Side-chain swaps in an antibody Fv against a guanylate cyclase domain-containing protein

The target is a guanylate cyclase domain-containing protein from the Terrabacteria group.

Target sequence: MQTELPTGTVTFLFTDVEESTRLLAELGTAEYAEALQGHRVVIRAALATHGGSEVDTQGDAFFCAFASARAAVACAETVQSSLAAGPIRVRIGIHTGEALVVDHHYVGID

Starting Fv, with heavy (HC) and light (LC) chains each numbered sequentially: VH: DVQLQESGPSLVKPSQTLSLTCSVTGDSISSRAWSWIRKFPGNRLEYMGYVNEGGGAYYNPSLKSRISITRDTSKNQYYLDLNSVTTEDTATYYCANLKLSYWGQGTLVTVSA VL: DIVLTQSPATLSVTPGNSVSLSCRASQSLTIYFHWYQQKSHESPRLLIKYAKKLESGIPSRFRGRGRGTRFRLSINSVETEDFGMYFCQQNLISPWTFGGGTKLEIK

Structure prediction before any mutation:
Amino acid sequence: MQTELPTGTVTFLFTDVEESTRLLAELGTAEYAEALQGHRVVIRAALATHGGSEVDTQGDAFFCAFASARAAVACAETVQSSLAAGPIRVRIGIHTGEALVVDHHYVGID
Amino acid sequence: DVQLQESGPSLVKPSQTLSLTCSVTGDSISSRAWSWIRKFPGNRLEYMGYVNEGGGAYYNPSLKSRISITRDTSKNQYYLDLNSVTTEDTATYYCANLKLSYWGQGTLVTVSA
Amino acid sequence: DIVLTQSPATLSVTPGNSVSLSCRASQSLTIYFHWYQQKSHESPRLLIKYAKKLESGIPSRFRGRGRGTRFRLSINSVETEDFGMYFCQQNLISPWTFGGGTKLEIK
């Protein structure tokens, strides 16, 4: 049986849009929504390149999983370099831990 | 006012390294990221890469084995080195900020025997 | 790589008339799309960022429109200082790429 989410020792990658309130005020609602859509394209392309799984996306934050820490770090570098010239910047956190998948959700993390 | 000025040789022989300097005035080089762009004969523009605020560099994959972008914060300059050039590297080279809102004047570099 | 296709390659216009230039992307850019002008013997100049936001100091006769894969630059009442090359550019997906340009010339 194949699963999309890694199990056991897993490295998680979290993103959060920096200064979202200031950016919304500066860009306005329509432009901010378009910029957010572009940043999602960037993150999803990086996940595909580095073998990451999108676990959840809520608002402007991504929660992603990788089978190796090396892949997660490489993905973070790709995201940051790809977003550098654009309006959306993100903070990225990386954490390695043991995780179990039940009904397509992680259980017992952190 | 941010100003950028390219300098370096106008003629480079094949197989040599093309080396250019961008001198920045009106801003600290460590306060933002800085780019190199080139324009080939026939009006084709190519984004070459950038150096970020911390000194890390990012390169167009088509150049990654041959290109180096570095900086010297004490001189407020950043640099392009392009190794193993051929006549196909003949172009006008521009320095610019990352968002491409400030550009240098450009410098024509011809690669010829 | 994302390919940007500009049309027409050359556009001849009499000063005072209006023109529109097109740029088509090989995949959706949302608003990560920009327009530049380059006159003879000058460096490129940023005109419009994020598809339609006018750069400071650029005359209001320039207007950007579009999103996704199809973008246009309009110049209302072309002035003699507007003749030159126009390039579109994307910075969504690396490597960041430019269009091949449209030459705006006097008719």
């Amino acid at each position: 049986m194949q699963t999309e989410l890694p199990t056991g020792t897993v490295t998680f990658l979290f993103t959060d849009v920096e200064e979202s309130t200031r950016l919304l005020a500066e860009l306005g609602t329509a432009e901010y929504a378009e910029a957010l859509q572009g940043h999602r394209v960037v993150i999803r392309a990086a996940l595909a390149t580095h073998g990451g799984s999108e676990v959840d996306t809520q608002g402007d934050a991504f929660f992603c999983a990788f089978a190796s820490a090396r892949a997660a770090v490489a993905c973070a570098e790709t995201v940051q370099s790809s977003l550098a010239a654009g309006p959306i910047r993100v903070r990225i956190g990386i954490h390695t831990g043991e995780a179990l998948v039940v009904d397509h959700h992680y259980v017992g993390i952190d | 006012d941010v100003q950028l000025q390219e300098s370096g040789p106008s003629l480079v022989k094949p197989s040599q390294t093309l080396s250019l300097t961008c001198s920045v005035t009106g801003d600290s080089i460590s306060s933002r990221a800085w780019s190199w762009i080139r324009k080939f004969p026939g009006n084709r523009l190519e984004y070459m890469g950038y150096v970020n605020e911390g000194g890390g560099a990012y390169y167009n994959p088509s150049l990654k084995s041959r290109i180096s972008i570095t900086r010297d914060t004490s001189k407020n300059q950043y640099y392009l080195d392009l190794n193993s050039v051929t006549t196909e590297d003949t172009a006008t080279y521009y320095c610019a900020n990352l968002k491409l809102s400030y550009w240098g004047q450009g410098t024509l570099v011809t690669v010829s025997a | 790589d994302i390919v940007l296709t500009q049309s027409p390659a050359t556009l001849s216009v009499t000063p005072g008339n209006s023109v529109s230039l097109s740029c088509r992307a090989s995949q959706s850019l949302t608003i990560y799309f920009h327009w530049y002008q380059q006159k003879s013997h000058e460096s490129p100049r940023l005109l419009i960022k994020y598809a339609k936001k006018l750069e400071s100091g650029i005359p209001s006769r320039f207007r950007g429109r579009g999103r996704g894969t199809r973008f246009r630059l309009s110049i209302n009442s072309v002035e003699t200082e507007d003749f030159g090359m126009y390039f579109c550019q994307q910075n969504l997906i690396s490597p960041w790429t430019f269009g091949g340009g449209t030459k705006l010339e006097i008719k």

All structures and binding outcomes here are computed predictions, not measurements.

Q: What does HC K99->M + LC W96->L do to the starting design?

A: Predicted affinity is far lower. LC W96 rests on target A85, while HC K99 only grazes A85 and G86. The variant has no reliable placement on the target. Losing the large ring may be the reason, but the swaps cannot be separated.

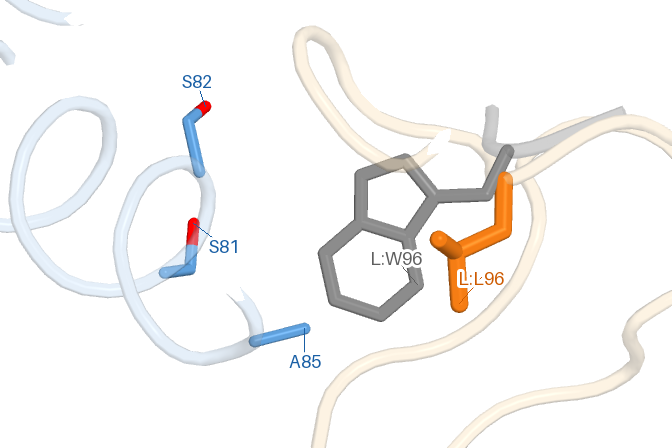
LC W96->L is overlaid on the earlier pose near target S81, S82 and A85, with the old side chain gray, the new one orange and the target blue. The close-ups each come from a single predicted structure, whose polar contacts are dashed; the text goes by what most predictions agree on, which may be fewer bonds.

Q: How does HC L98->F + LC L92->D compare with the incumbent, the best design so far?

A: It is expected to be a much weaker binder. HC L98 lies against target A84 and A85, and LC L92 against G38. No dependable complex emerges, perhaps because the ring crowds the alanines or the aspartate buries a charge.

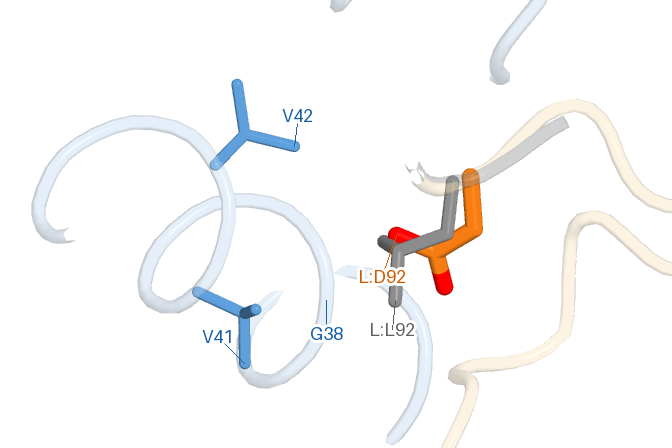
LC L92->D is overlaid on the earlier pose near target G38, V41 and V42.

Q: What about HC Y50->E alone?

A: Predicted affinity drops sharply. The tyrosine hydrogen-bonds to the backbone of target S81 and covers A84. Glutamate, shorter and charged, probably cannot do both jobs, and the binding mode becomes uncertain.

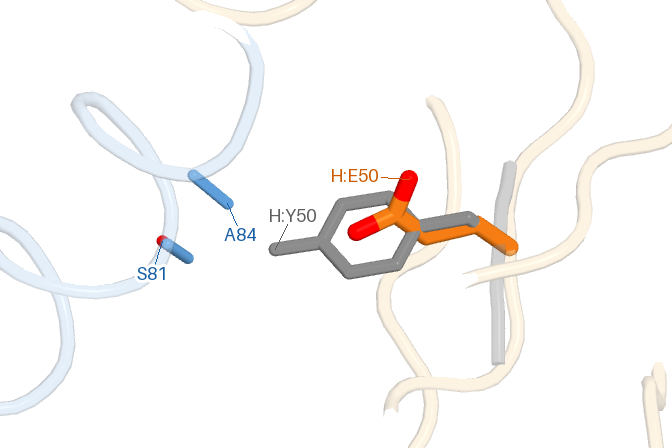
HC Y50->E is overlaid on the earlier pose near target S81 and A84.

Q: What follows from HC L98->Y + LC I31->R?

A: A much weaker binder is expected, with no settled pose. HC L98 touches target A84 and A85, and LC I31 touches E34 and A35. Arginine could in principle pair with E34, but either larger side chain may fit poorly.

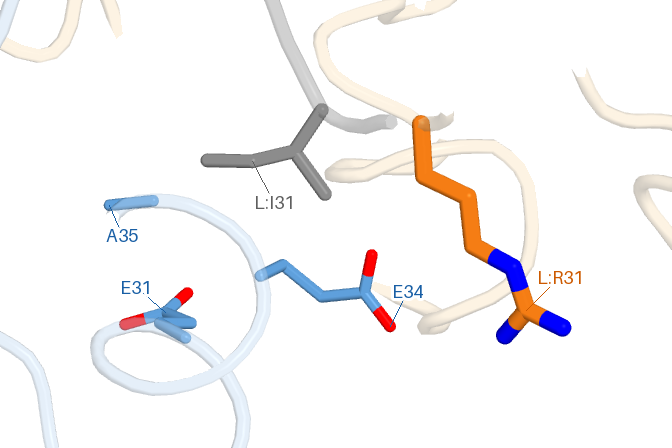
LC I31->R is shown with target E31, E34 and A35.

Q: How does HC Y58->F + HC K99->D + LC Y32->D fare?

A: Its predicted affinity is far lower, and its placement is unreliable. HC Y58 meets target S81, and HC K99 has only slight contact. LC Y32 hydrogen-bonds to the A35 backbone and lies across A35, G38 and P87, so it has the most to lose, though its effect is not isolated.

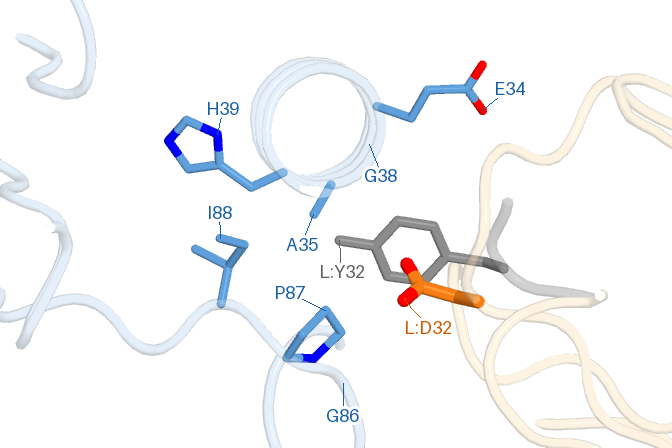
LC Y32->D is shown with target A35, G38, P87 and their neighbors.

Q: What happens with HC L98->V + LC I93->M?

A: This variant is expected to be a stronger binder and becomes the incumbent. Valine keeps leucine's contacts with target A84 and A85. LC I93 only brushes V41 and A45, whereas the longer methionine settles against A45. HC K99 also gains a hydrogen bond to the G86 backbone, LC Y32 reaches G86, and LC N91 meets A85. The pair seems to tighten the fit, but neither swap can claim the gain alone.

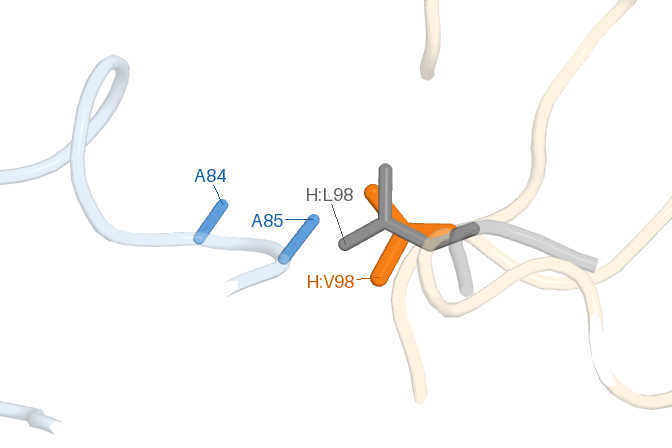
HC L98->V is shown with target A84 and A85.

Q: What is the effect of HC V98->D?

A: Predicted affinity falls steeply, and no trustworthy pose remains. The methyl groups of target A84 and A85 suit valine. Aspartate is similar in size, so the likely cost is a charge held against a nonpolar surface.

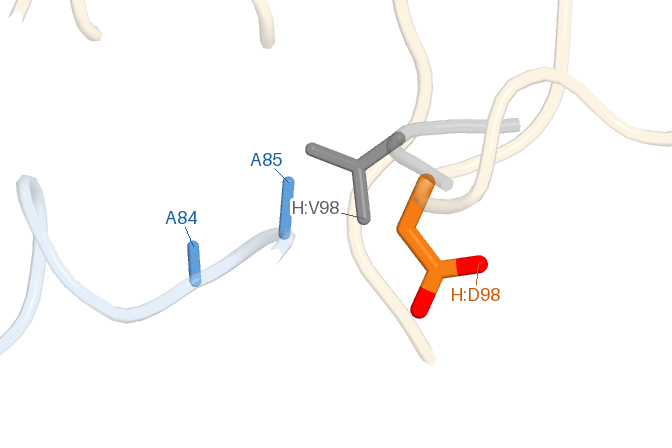
HC V98->D is overlaid on the earlier pose near target A84 and A85.

Q: How does LC T30->N + LC K53->H + LC W96->V compare?

A: It is expected to bind much more weakly, without a clear orientation. LC T30 hydrogen-bonds to the target E34 backbone and touches Q37, LC K53 grazes E26, and LC W96 covers A85. Again a small aliphatic residue replaces the ring at LC 96, but the other swaps may contribute.

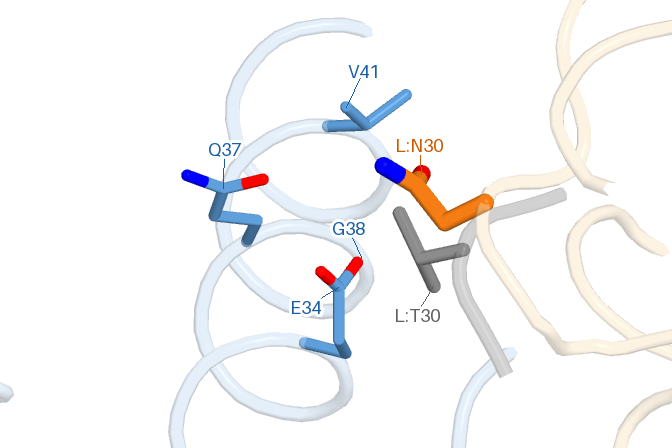
LC T30->N is shown with target E34, Q37, G38 and V41.

Q: And LC I31->L + LC Y32->H + LC K52->H?

A: Predicted affinity is much lower, and the docking is uncertain. LC I31 sits on target E34 and A35, while LC K52 hardly reaches E31. Histidine at LC 32 may be too short and polar to span A35, G38, G86 and P87 as tyrosine does.

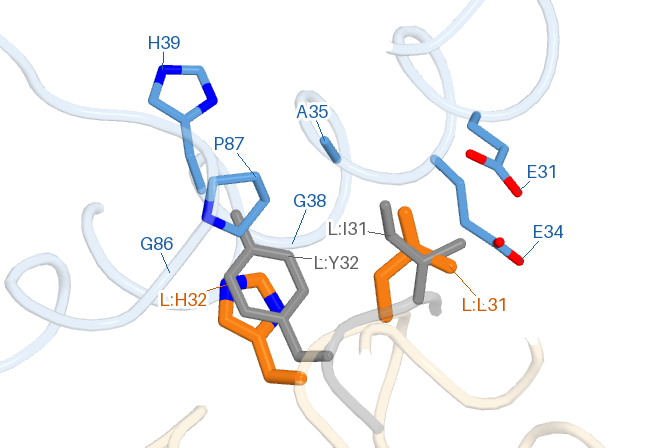
LC Y32->H + LC I31->L is shown with target E34, A35, G38, P87 and their neighbors.

Q: What comes of HC V98->D + HC K99->T?

A: A far weaker binder is expected, again with no reliable pose. HC V98 contacts target A84 and A85, and HC K99 touches A85 and bonds to the G86 backbone. Aspartate alone causes a similar drop, so this says little about threonine.

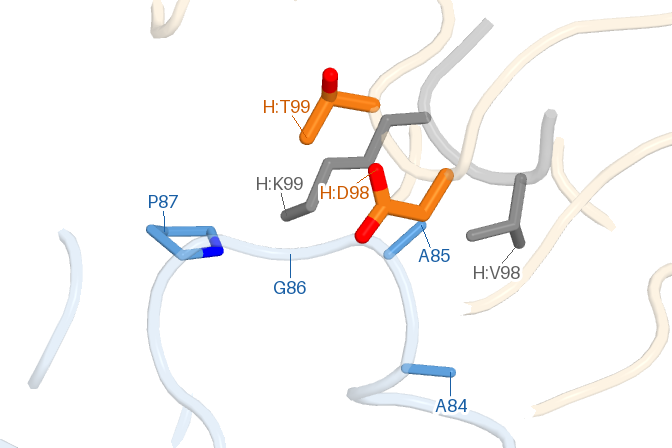
HC V98->D + HC K99->T is shown with target A84, A85, G86 and P87.

Q: Where does HC V98->L + LC Y32->H land?

A: It lands far below the incumbent in predicted affinity, with its placement in doubt. Leucine fits against target A84 and A85 in the starting design. Suspicion therefore falls mainly on the loss of LC Y32, with its A35 hydrogen bond and broad contact.

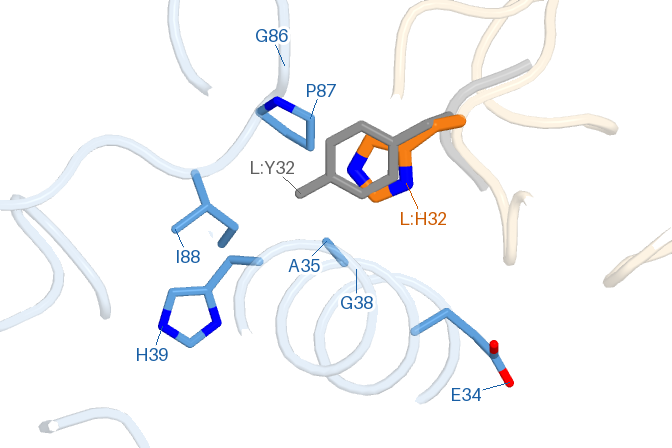
LC Y32->H is shown with target A35, G38, G86, P87 and their neighbors.

Q: What does LC Y50->L do?

A: Predicted affinity is higher, and the swap is carried forward. Tyrosine touches target L27 and P87, while leucine keeps only P87. The bond from HC K99 to the G86 backbone also disappears. Leucine suits proline's nonpolar ring, but these contacts do not explain the gain.

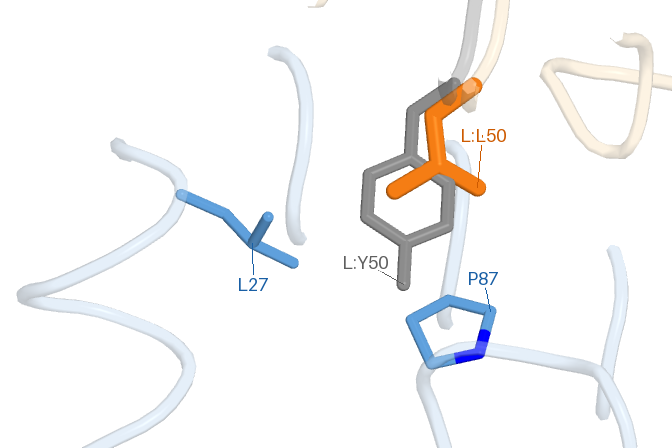
LC Y50->L is shown with target L27 and P87.

Q: How does HC K99->S + LC L50->Y + LC W96->S perform?

A: It is expected to be a much weaker binder, with no convincing complex. HC K99 touches target A85, LC L50 touches P87, and LC W96 covers S82 and A85. Earlier designs dock with tyrosine at LC 50, so the serines are likelier causes, particularly the one replacing a ring.

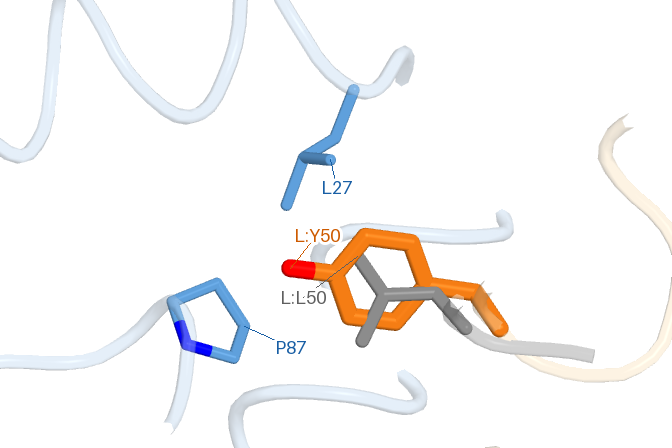
LC L50->Y is shown with target L27 and P87.

Q: What is the result of LC Y32->F?

A: Predicted affinity is lower. Phenylalanine still lies on target A35, G38 and P87, but loses the hydrogen bond to the A35 backbone and the contact with G86. HC K99 regains its G86 bond without making up the difference. The tyrosine hydroxyl appears to matter.

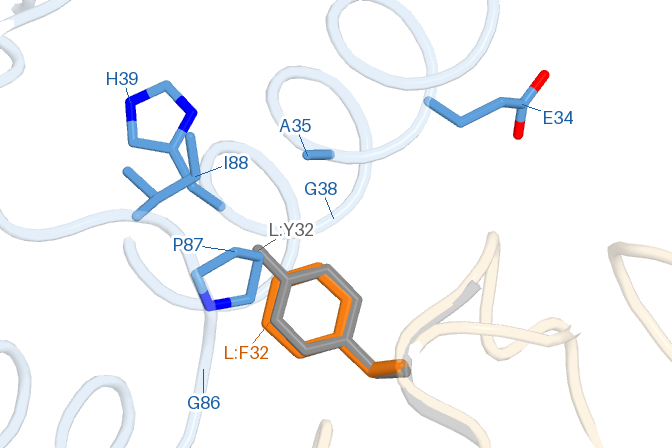
LC Y32->F is shown with target A35, G38, G86, P87 and their neighbors.

Q: What happens with LC K53->R + LC S94->V + LC W96->Y?

A: A stronger binder is expected, and it becomes the incumbent. LC K53 only leans on target L27, whereas arginine adds a salt bridge to E31 and hydrogen bonds to the E26 and L27 backbone. LC S94 has no steady contact, but valine nestles against S81 and S82, with a backbone hydrogen bond to S82. Tyrosine keeps tryptophan's A85 contact and bonds to the backbone of S81, S82 and A85. HC K99 now bonds to the A85 and G86 backbone, and LC L92 reaches V42. Any of the swaps could contribute.

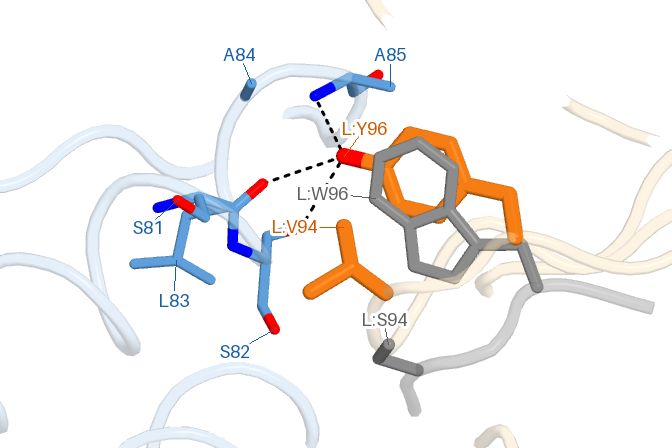
LC W96->Y + LC S94->V is shown with target S81 through A85.

Q: What about HC K99->G?

A: Predicted affinity is about the same, so the incumbent stays. Glycine gives up the hydrogen bonds to target A85 and G86 and only skims A85, while LC Y96 gains contact with S82. The lysine seems dispensable here, which hints that its replacement was not the main problem in earlier variants.

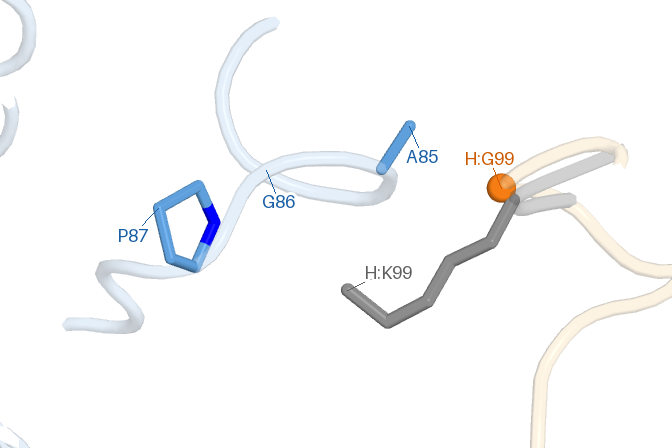
HC K99->G is shown with target A85, G86 and P87.

Q: How does LC N91->V compare?

A: It is expected to bind about as well and is not kept. Valine retains asparagine's contact with target A85 but not its backbone hydrogen bond. HC K99 loses its bonds to A85 and G86, and LC I31 leaves A35. LC Y96 gains S82 contact and a bond to the A84 backbone, which may compensate.

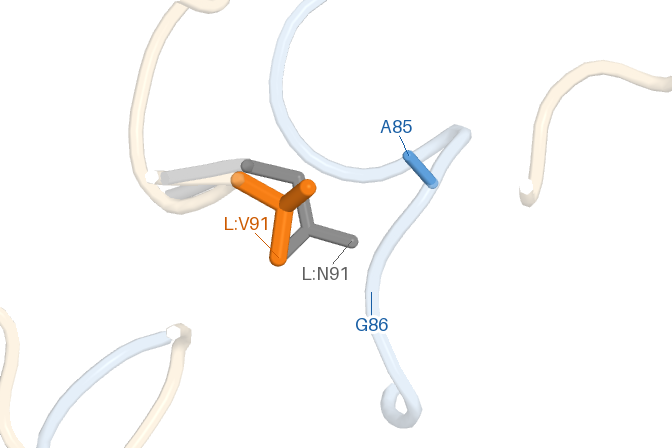
LC N91->V is shown with target A85 and G86.

Q: What does LC L50->M + LC N91->G + LC Y96->F do?

A: Predicted affinity is essentially unchanged, and the incumbent stands. Methionine takes over leucine's contact with target P87, glycine gives up A85, and phenylalanine covers S82 and A85 without tyrosine's hydrogen bonds. HC K99 and LC T30 lose their backbone bonds too. This suggests that the ring at LC 96 matters more than its hydroxyl.

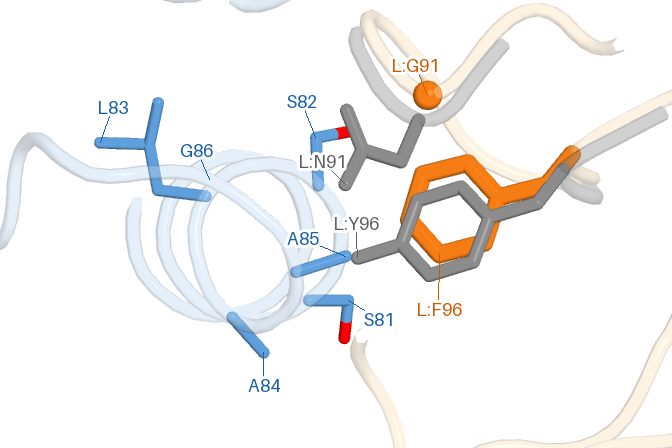
LC Y96->F + LC N91->G is shown with target S81 through G86.

The best design carries HC L98->V + LC Y50->L + LC K53->R + LC I93->M + LC S94->V + LC W96->Y. It has a confidently modelled interface and is expected to be a far stronger binder than the start.

Final sequence: VH: DVQLQESGPSLVKPSQTLSLTCSVTGDSISSRAWSWIRKFPGNRLEYMGYVNEGGGAYYNPSLKSRISITRDTSKNQYYLDLNSVTTEDTATYYCANVKLSYWGQGTLVTVSA VL: DIVLTQSPATLSVTPGNSVSLSCRASQSLTIYFHWYQQKSHESPRLLIKLAKRLESGIPSRFRGRGRGTRFRLSINSVETEDFGMYFCQQNLMVPYTFGGGTKLEIK

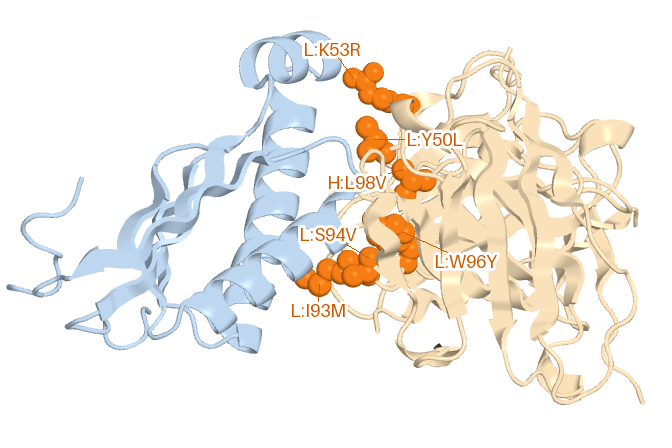
The final complex shows the target in pale blue, the binder in pale orange and the changed side chains as orange spheres.

Against target S81 through P87, the predictions favor nonpolar cover and hydrogen bonds to exposed backbone. That means tyrosine at HC 50, a compact aliphatic residue at HC 98, leucine over tyrosine at LC 50, and an aromatic ring at LC 96. Along the target helix from E34 to A45, they favor tyrosine at LC 32, hydroxyl included.

LC M93, V94 and R53 belong to favored combinations, reaching target A45, S82 and E31 respectively. Salt bridges from LC R67 to target E34 and HC E53 to target R89 are modelled but never tested by a swap. HC 99 and LC 91 appear tolerant in the final design.

The predictions argue most directly against acidic residues at HC 50 and HC 98, and against phenylalanine at LC 32. Aromatics at HC 98, histidine or aspartate at LC 32, and small nonaromatic residues at LC 96 also look unfavorable, though each appears only alongside other swaps.